The starting design is a 91-residue minibinder that lays two helices against its target, a protein adenylyltransferase from Methanospirillum. All structures and binding effects here are computed, not measured.

Target: MKKKEEVISVLKEKRSDLIQKYHITRIGIFGSVIHDLTGQGSDIDILVDFSDDASLLDHSGLKIYLEKIFGEPVDVVPERAIRAEIRNPILSNVVYI

Starting binder: SNYYVELFRGAFKAFIELLKSGGDEEDTYRYFRSGIKLRIAKFKKLNDDEARKAILNLVREQLSYVRKNFGDSPDEREVYRLLEELERVLQ

The two are predicted to dock like this:
Amino acid sequence: MKKKEEVISVLKEKRSDLIQKYHITRIGIFGSVIHDLTGQGSDIDILVDFSDDASLLDHSGLKIYLEKIFGEPVDVVPERAIRAEIRNPILSNVVYI
Amino acid sequence: SNYYVELFRGAFKAFIELLKSGGDEEDTYRYFRSGIKLRIAKFKKLNDDEARKAILNLVREQLSYVRKNFGDSPDEREVYRLLEELERVLQ
Repeated sequence: MKKKEEVISVLKEKRSDLIQKYHITRIGIFGSVIHDLTGQGSDIDILVDFSDDASLLDHSGLKIYLEKIFGEPVDVVPERAIRAEIRNPILSNVVYI
Repeated sequence: SNYYVELFRGAFKAFIELLKSGGDEEDTYRYFRSGIKLRIAKFKKLNDDEARKAILNLVREQLSYVRKNFGDSPDEREVYRLLEELERVLQ
């Protein structure tokens, strides 16, 4: 099973718990994991839309949790952190779970 | 390594990175203030002396960063005030 498929499968299995615990409205993967480049030293890139009830503890907690589950570095990127001029190119390459 | 130390270190790092990203600055300050307030309430009840000491050292590093890098905007002053309150709770 390719790493992309393993990451997607795990996130799908845990989706409801992640949404509820970390105050997330949607979660996706992008970057090198989608293109099967993660074996070249790249992090697993997770894009997250946090709800208005979230805090930066949810961001940090999600990162810690996913790194524990996958056993490797995970980069959690909030959609709100993406500048408007580059947001659409990034979002067009996201696989939402 | 203590989970709460890692959690709070990560939250501050994310806060600084988000401020630099050019996204919604007001929202970023709101997220961080909410997180500190939750920590103040929780750490008042923290009985683990080694955890308290480690988090206190982390908060003091964060205060040093803020003193060097923040100005006097209302949002920046509130971050500083909340970190000072957290320091007092941990002492």

The binder's Ala11, Phe15, Tyr31 and Phe32 gather around target Leu56. Helix 1 runs from target Ile64 to Ala81, while helix 2 pairs Asp27 with target Arg80. Throughout, residues numbered below 50 are the binder's, and the rest are the target's.

Problem: What does F32V do in helix 2?

Solution: The variant is expected to be a much weaker binder, and it has no reliable modelled pose. Phe32 rests against target Leu56, and valine is probably too short to fill that space.

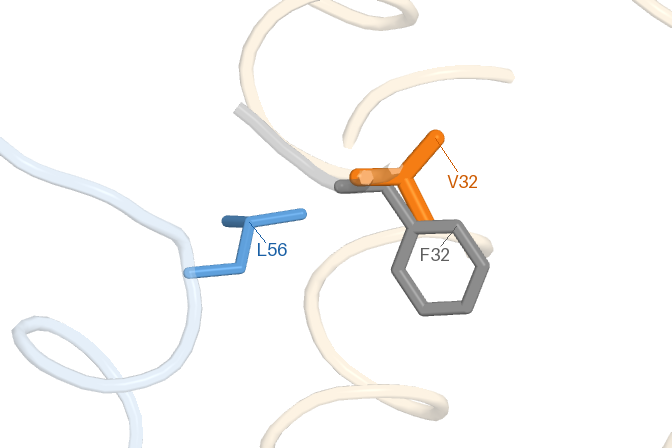
F32V overlaid on the earlier pose near Leu56, with the old side chain gray, the new one orange and the target blue. Only one of the repeated predictions is pictured each time, with dashes for its possible hydrogen bonds; the discussion ignores those that don't recur across predictions.

Problem: How does S21M in helix 1 fare?

Solution: It is predicted to be beneficial and is carried forward. Serine's hydrogen bond to the target Ala81 backbone gives way to methionine packing against Ala81 and Ile82, and Leu18 gains target His59. This patch seems to reward nonpolar reach.

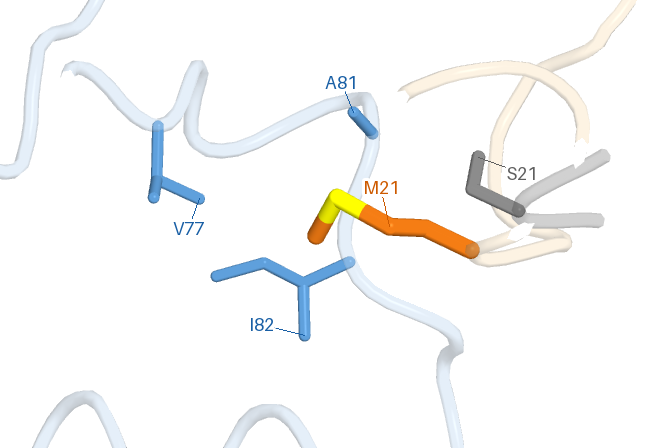
S21M beside target Val77, Ala81 and Ile82.

Problem: What follows from G23Q in the loop with T28L in helix 2?

Solution: The pair is far inferior by the score, leaving the pose uncertain. Gly23 makes a backbone hydrogen bond with target Ala81, and Thr28 only grazes Leu56. Larger side chains may distort the loop or crowd the interface.

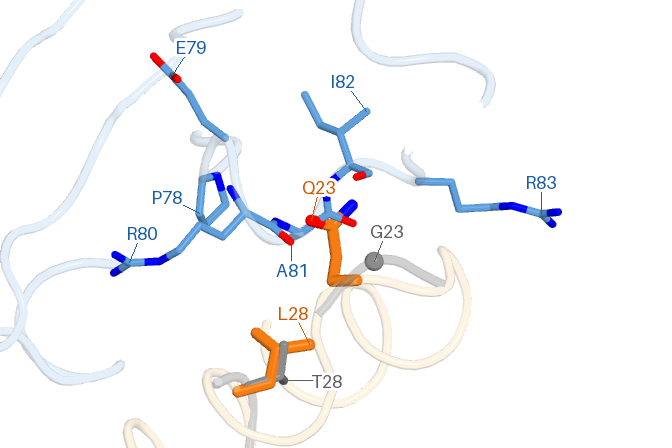
G23Q and T28L overlaid on the earlier pose near target Pro78 through Arg83.

Problem: What happens with G10Q and Y31Q, one in each helix?

Solution: This is a much better predicted binder, and both substitutions stay. Where Gly10 brushes target Ser60, Gln10 packs against Ile64, as Glu6 now does. Gln31 keeps tyrosine's contacts with Ser55 and Leu56, including a backbone hydrogen bond, but loses Ala54 and Arg80. Better coverage of nonpolar Ile64 may help, though neither substitution is tested alone.

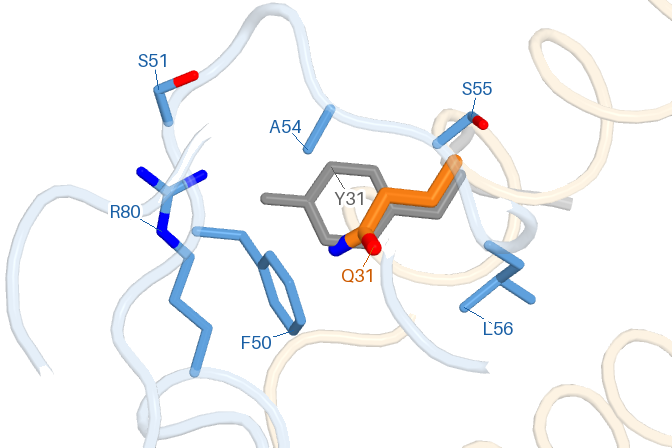
Y31Q among target Ala54, Ser55, Leu56 and Arg80.

Problem: How do A14T in helix 1 and D24E in the loop compare with the best design so far?

Solution: They are predicted to be strongly deleterious, even though Glu24 holds target Arg80 and adds a salt bridge to Arg87. Thr14 still meets His59, but Ala11 loses Leu56, perhaps because branched threonine shifts the helix.

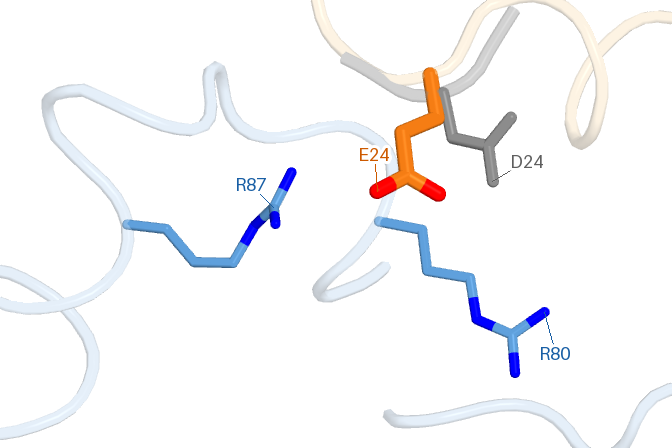
D24E with target Arg80 and Arg87.

Problem: What is the effect of Q10R with G23Y?

Solution: Much weaker binding is expected, and no convincing pose emerges. Gln10's contact with target Ile64 and Gly23's backbone bond to Ala81 are both at stake. Both variants replacing Gly23 fare badly, suggesting that the loop needs glycine's flexibility.

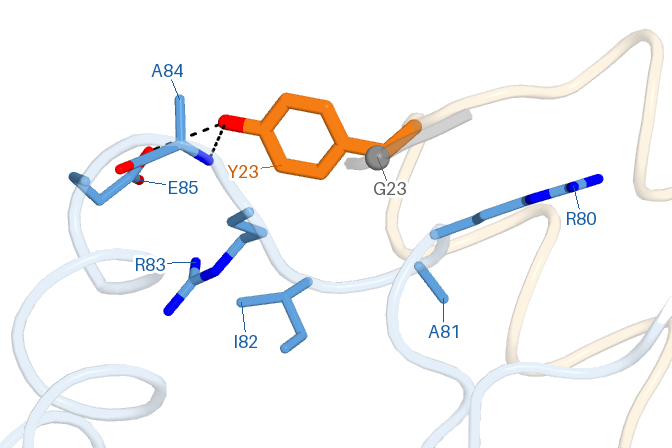
G23Y near target Arg80 through Glu85.

Problem: Where does L18M with Q31I rank?

Solution: It is inferior by the score. Met18 keeps target Pro78 and Ala81 but trades His59 for Leu56, while Ile31 preserves glutamine's contacts. The cost may lie in losing His59 or in placing a nonpolar group near polar target backbone.

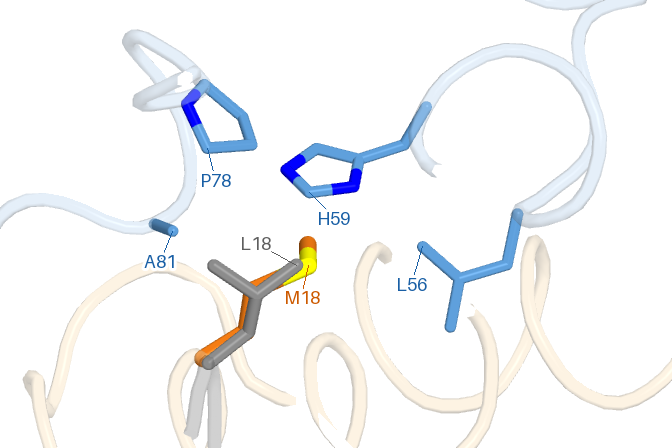
L18M among target Leu56, His59, Pro78 and Ala81.

Problem: What comes of A11L in helix 1 and D27Q in helix 2?

Solution: The result is a poorer predicted binder. Leu11 reaches target Leu57 as well as Leu56, but Leu7 loses its backbone hydrogen bond to Ser60. Neutral Gln27 touches Arg80 without aspartate's salt bridge. These polar losses may outweigh the added packing.

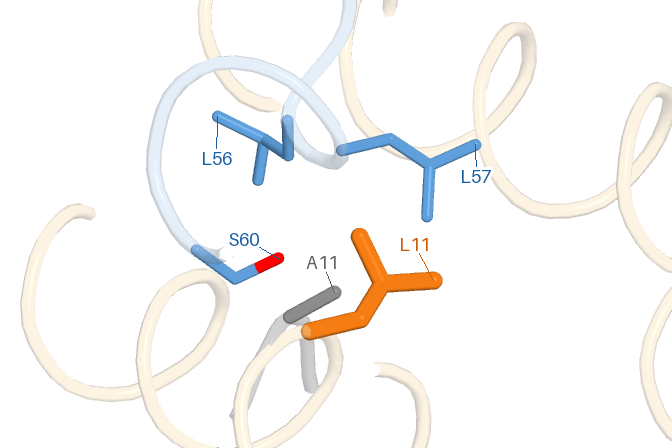
A11L beside target Leu56, Leu57 and Ser60.

Problem: How does helix 1 respond to A14F and M21E?

Solution: The variant is expected to be a far weaker binder. Phe14 extends beyond target His59 to Leu56 and Pro78, apparently displacing Leu18 from His59 and Pro78. Charged Glu21 gives up methionine's packing on Ala81 and Ile82 and merely skims Arg83. Gly23 also loses its backbone bond.

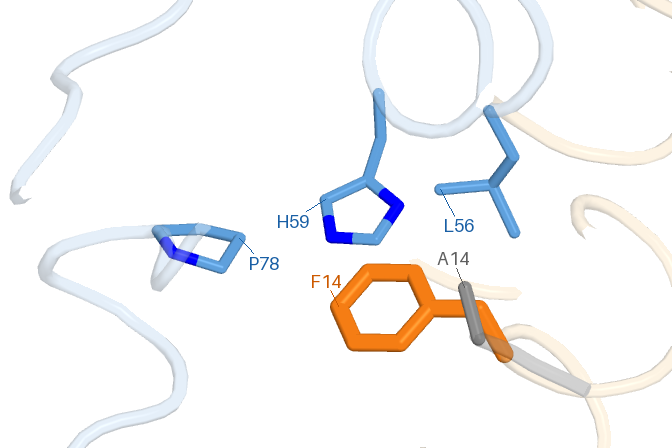
A14F with target Leu56, His59 and Pro78.

Problem: What do the hydrophobic swaps L7F and F32I produce?

Solution: They give a much poorer predicted binder that cannot be placed with confidence. Leu7 fits against target Leu57, Ser60 and Ile64, where a ring might crowd. Given F32V, however, removing the Phe32 ring from Leu56 could be explanation enough.

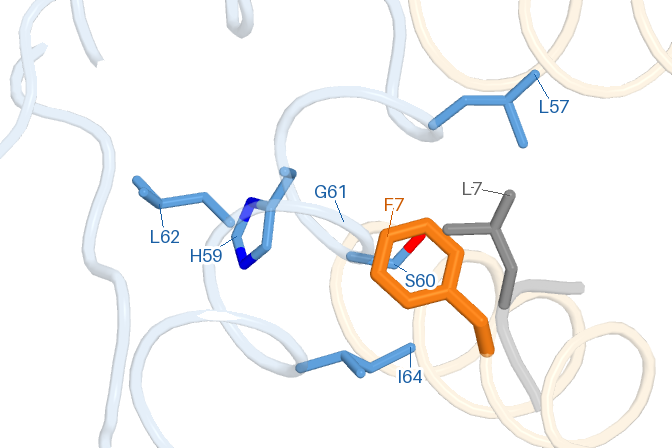
L7F overlaid on the earlier pose near target Leu57, Ser60 and Ile64.

Problem: What about Y3F and L7S, early in helix 1?

Solution: Together they are predicted to be neutral, and they are not kept. Phe3 meets target Ile64 as tyrosine does. Ser7 loses leucine's packing but retains the backbone bond to Ser60 and adds another hydrogen bond there, which may compensate.

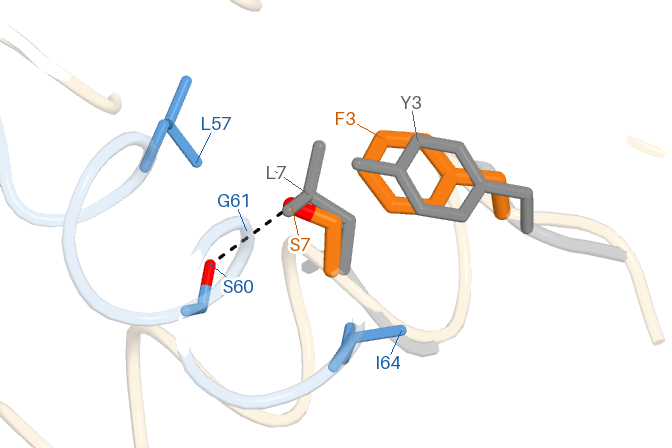
L7S and Y3F with target Leu57, Ser60, Gly61 and Ile64.

Problem: How do two glutamates, A14E and Q31E, perform?

Solution: They are far inferior by the score. Glu14 touches target Lys63 as well as His59, and Glu31 keeps glutamine's contacts. Yet Tyr3, Ala11 and Leu18 lose Ile64, Leu56 and Ala81, respectively. Bulk at position 14 may disturb helix 1, and partly burying either charge could be costly.

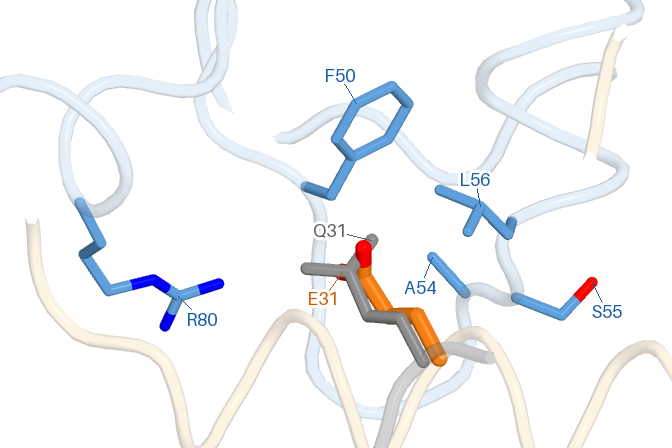
Q31E among target Phe50, Ser55, Leu56 and Arg80.

Problem: What results from Q31R and R39M in helix 2?

Solution: This variant is expected to be a stronger binder and becomes the best design so far. Arg31 keeps glutamine's contacts and adds hydrogen bonds to the target backbone at Phe50, Ser51 and Ala54, despite the like charge of nearby Arg80. Met39 replaces arginine against Leu57, a plausible nonpolar match. Either substitution could supply the gain.

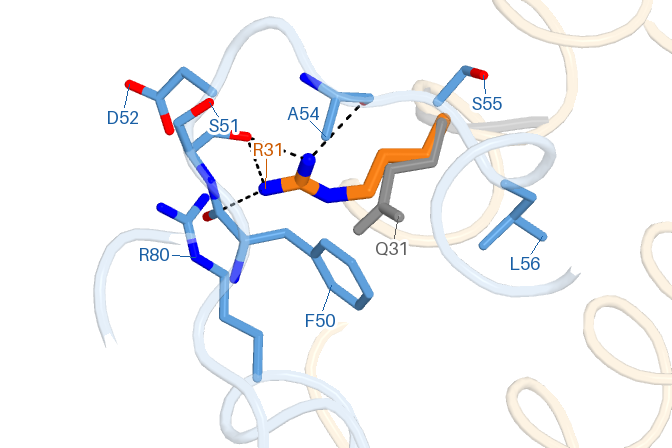
Q31R with target Phe50, Ser51, Ala54 and Arg80.

Problem: What does combining E6R with D24Y do?

Solution: It is predicted to be highly deleterious, and the binder adopts a different pose. Position 6 leaves target Ile64 for a salt bridge with Asp52. Tyr24 has no stable target contact, so losing Asp24's packing and backbone bond with Arg80 may release the loop.

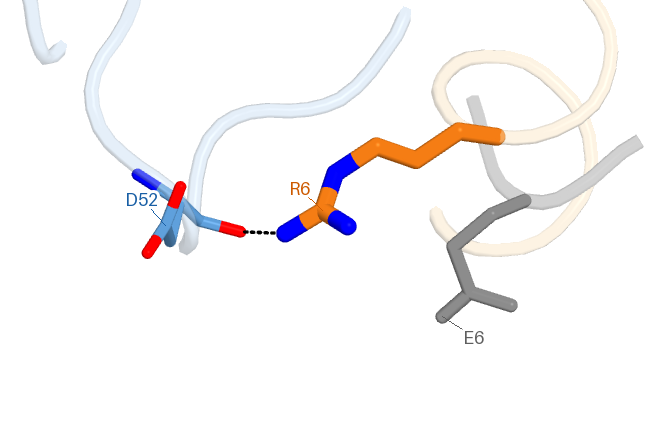
E6R near target Asp52, with the old binder overlaid on the new pose.

Problem: How does L7K with L38F compare?

Solution: Predicted binding is about the same, and neither substitution is kept. Lys7 retains target Leu57 and Ser60 but exchanges Ile64 for Gly61, its long stem perhaps standing in for leucine. Phe38, like Leu38, lies against Leu57.

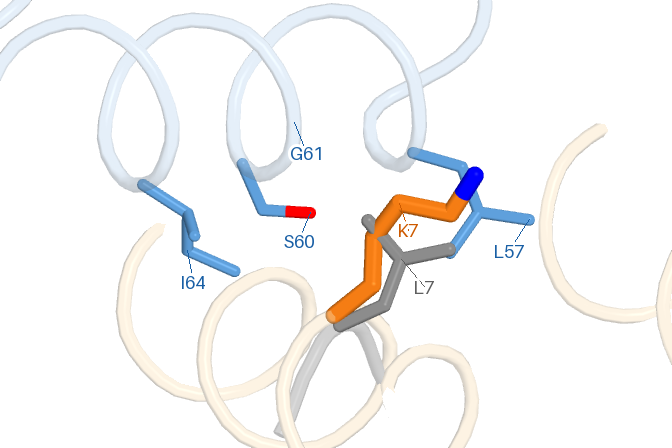
L7K beside target Leu57, Ser60, Gly61 and Ile64.

Problem: What does Y3F do alone?

Solution: It is roughly level by the score, so Tyr3 stays. Phe3 loses steady contact with target Ile64, suggesting that this peripheral contact contributes little.

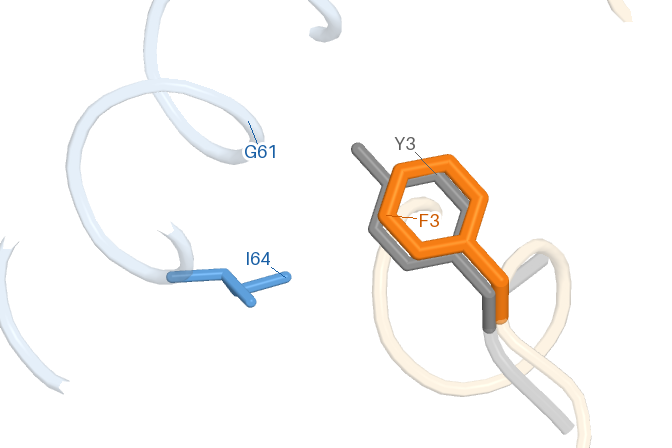
Y3F with target Gly61 and Ile64.

The best design overall carries G10Q, S21M, Y31R and R39M. It is a far better predicted binder than the start, with a confidently modelled interface.

Final binder: SNYYVELFRQAFKAFIELLKMGGDEEDTYRRFRSGIKLMIAKFKKLNDDEARKAILNLVREQLSYVRKNFGDSPDEREVYRLLEELERVLQ

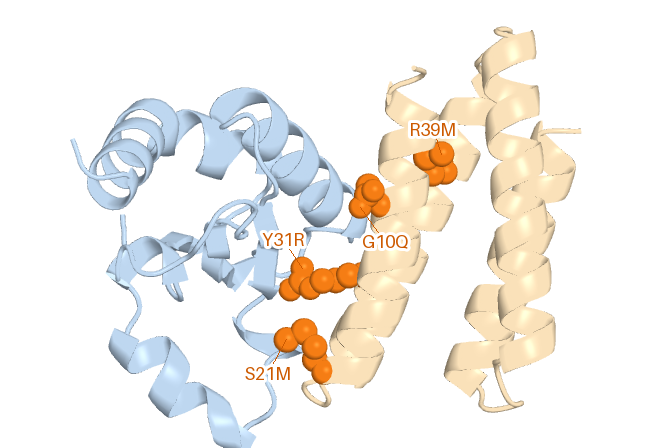
The final complex, with the target pale blue, the binder pale orange and side chains that differ from the start as orange spheres.

The predictions favor a hydrophobic center around target Leu56, formed by binder Ala11, Phe15 and especially Phe32, along with Met21 against Ala81 and Ile82. Paired substitutions give less direct support to Gln10 on Ile64, Leu18 on His59 and Pro78, Met39 on Leu57, and Arg31 as a long hydrogen-bond donor to the target backbone. They also favor keeping the Gly23–Asp24 loop against Ala81 and Arg80, and acidic Asp27 opposite Arg80. Positions 3 and 7 appear more tolerant.

The predictions disfavor shrinking Phe32 and, with less certainty, enlarging Ala11, Ala14 or Gly23, or placing glutamate at 21 or 31. An added contact often fails to pay off when established ones are lost.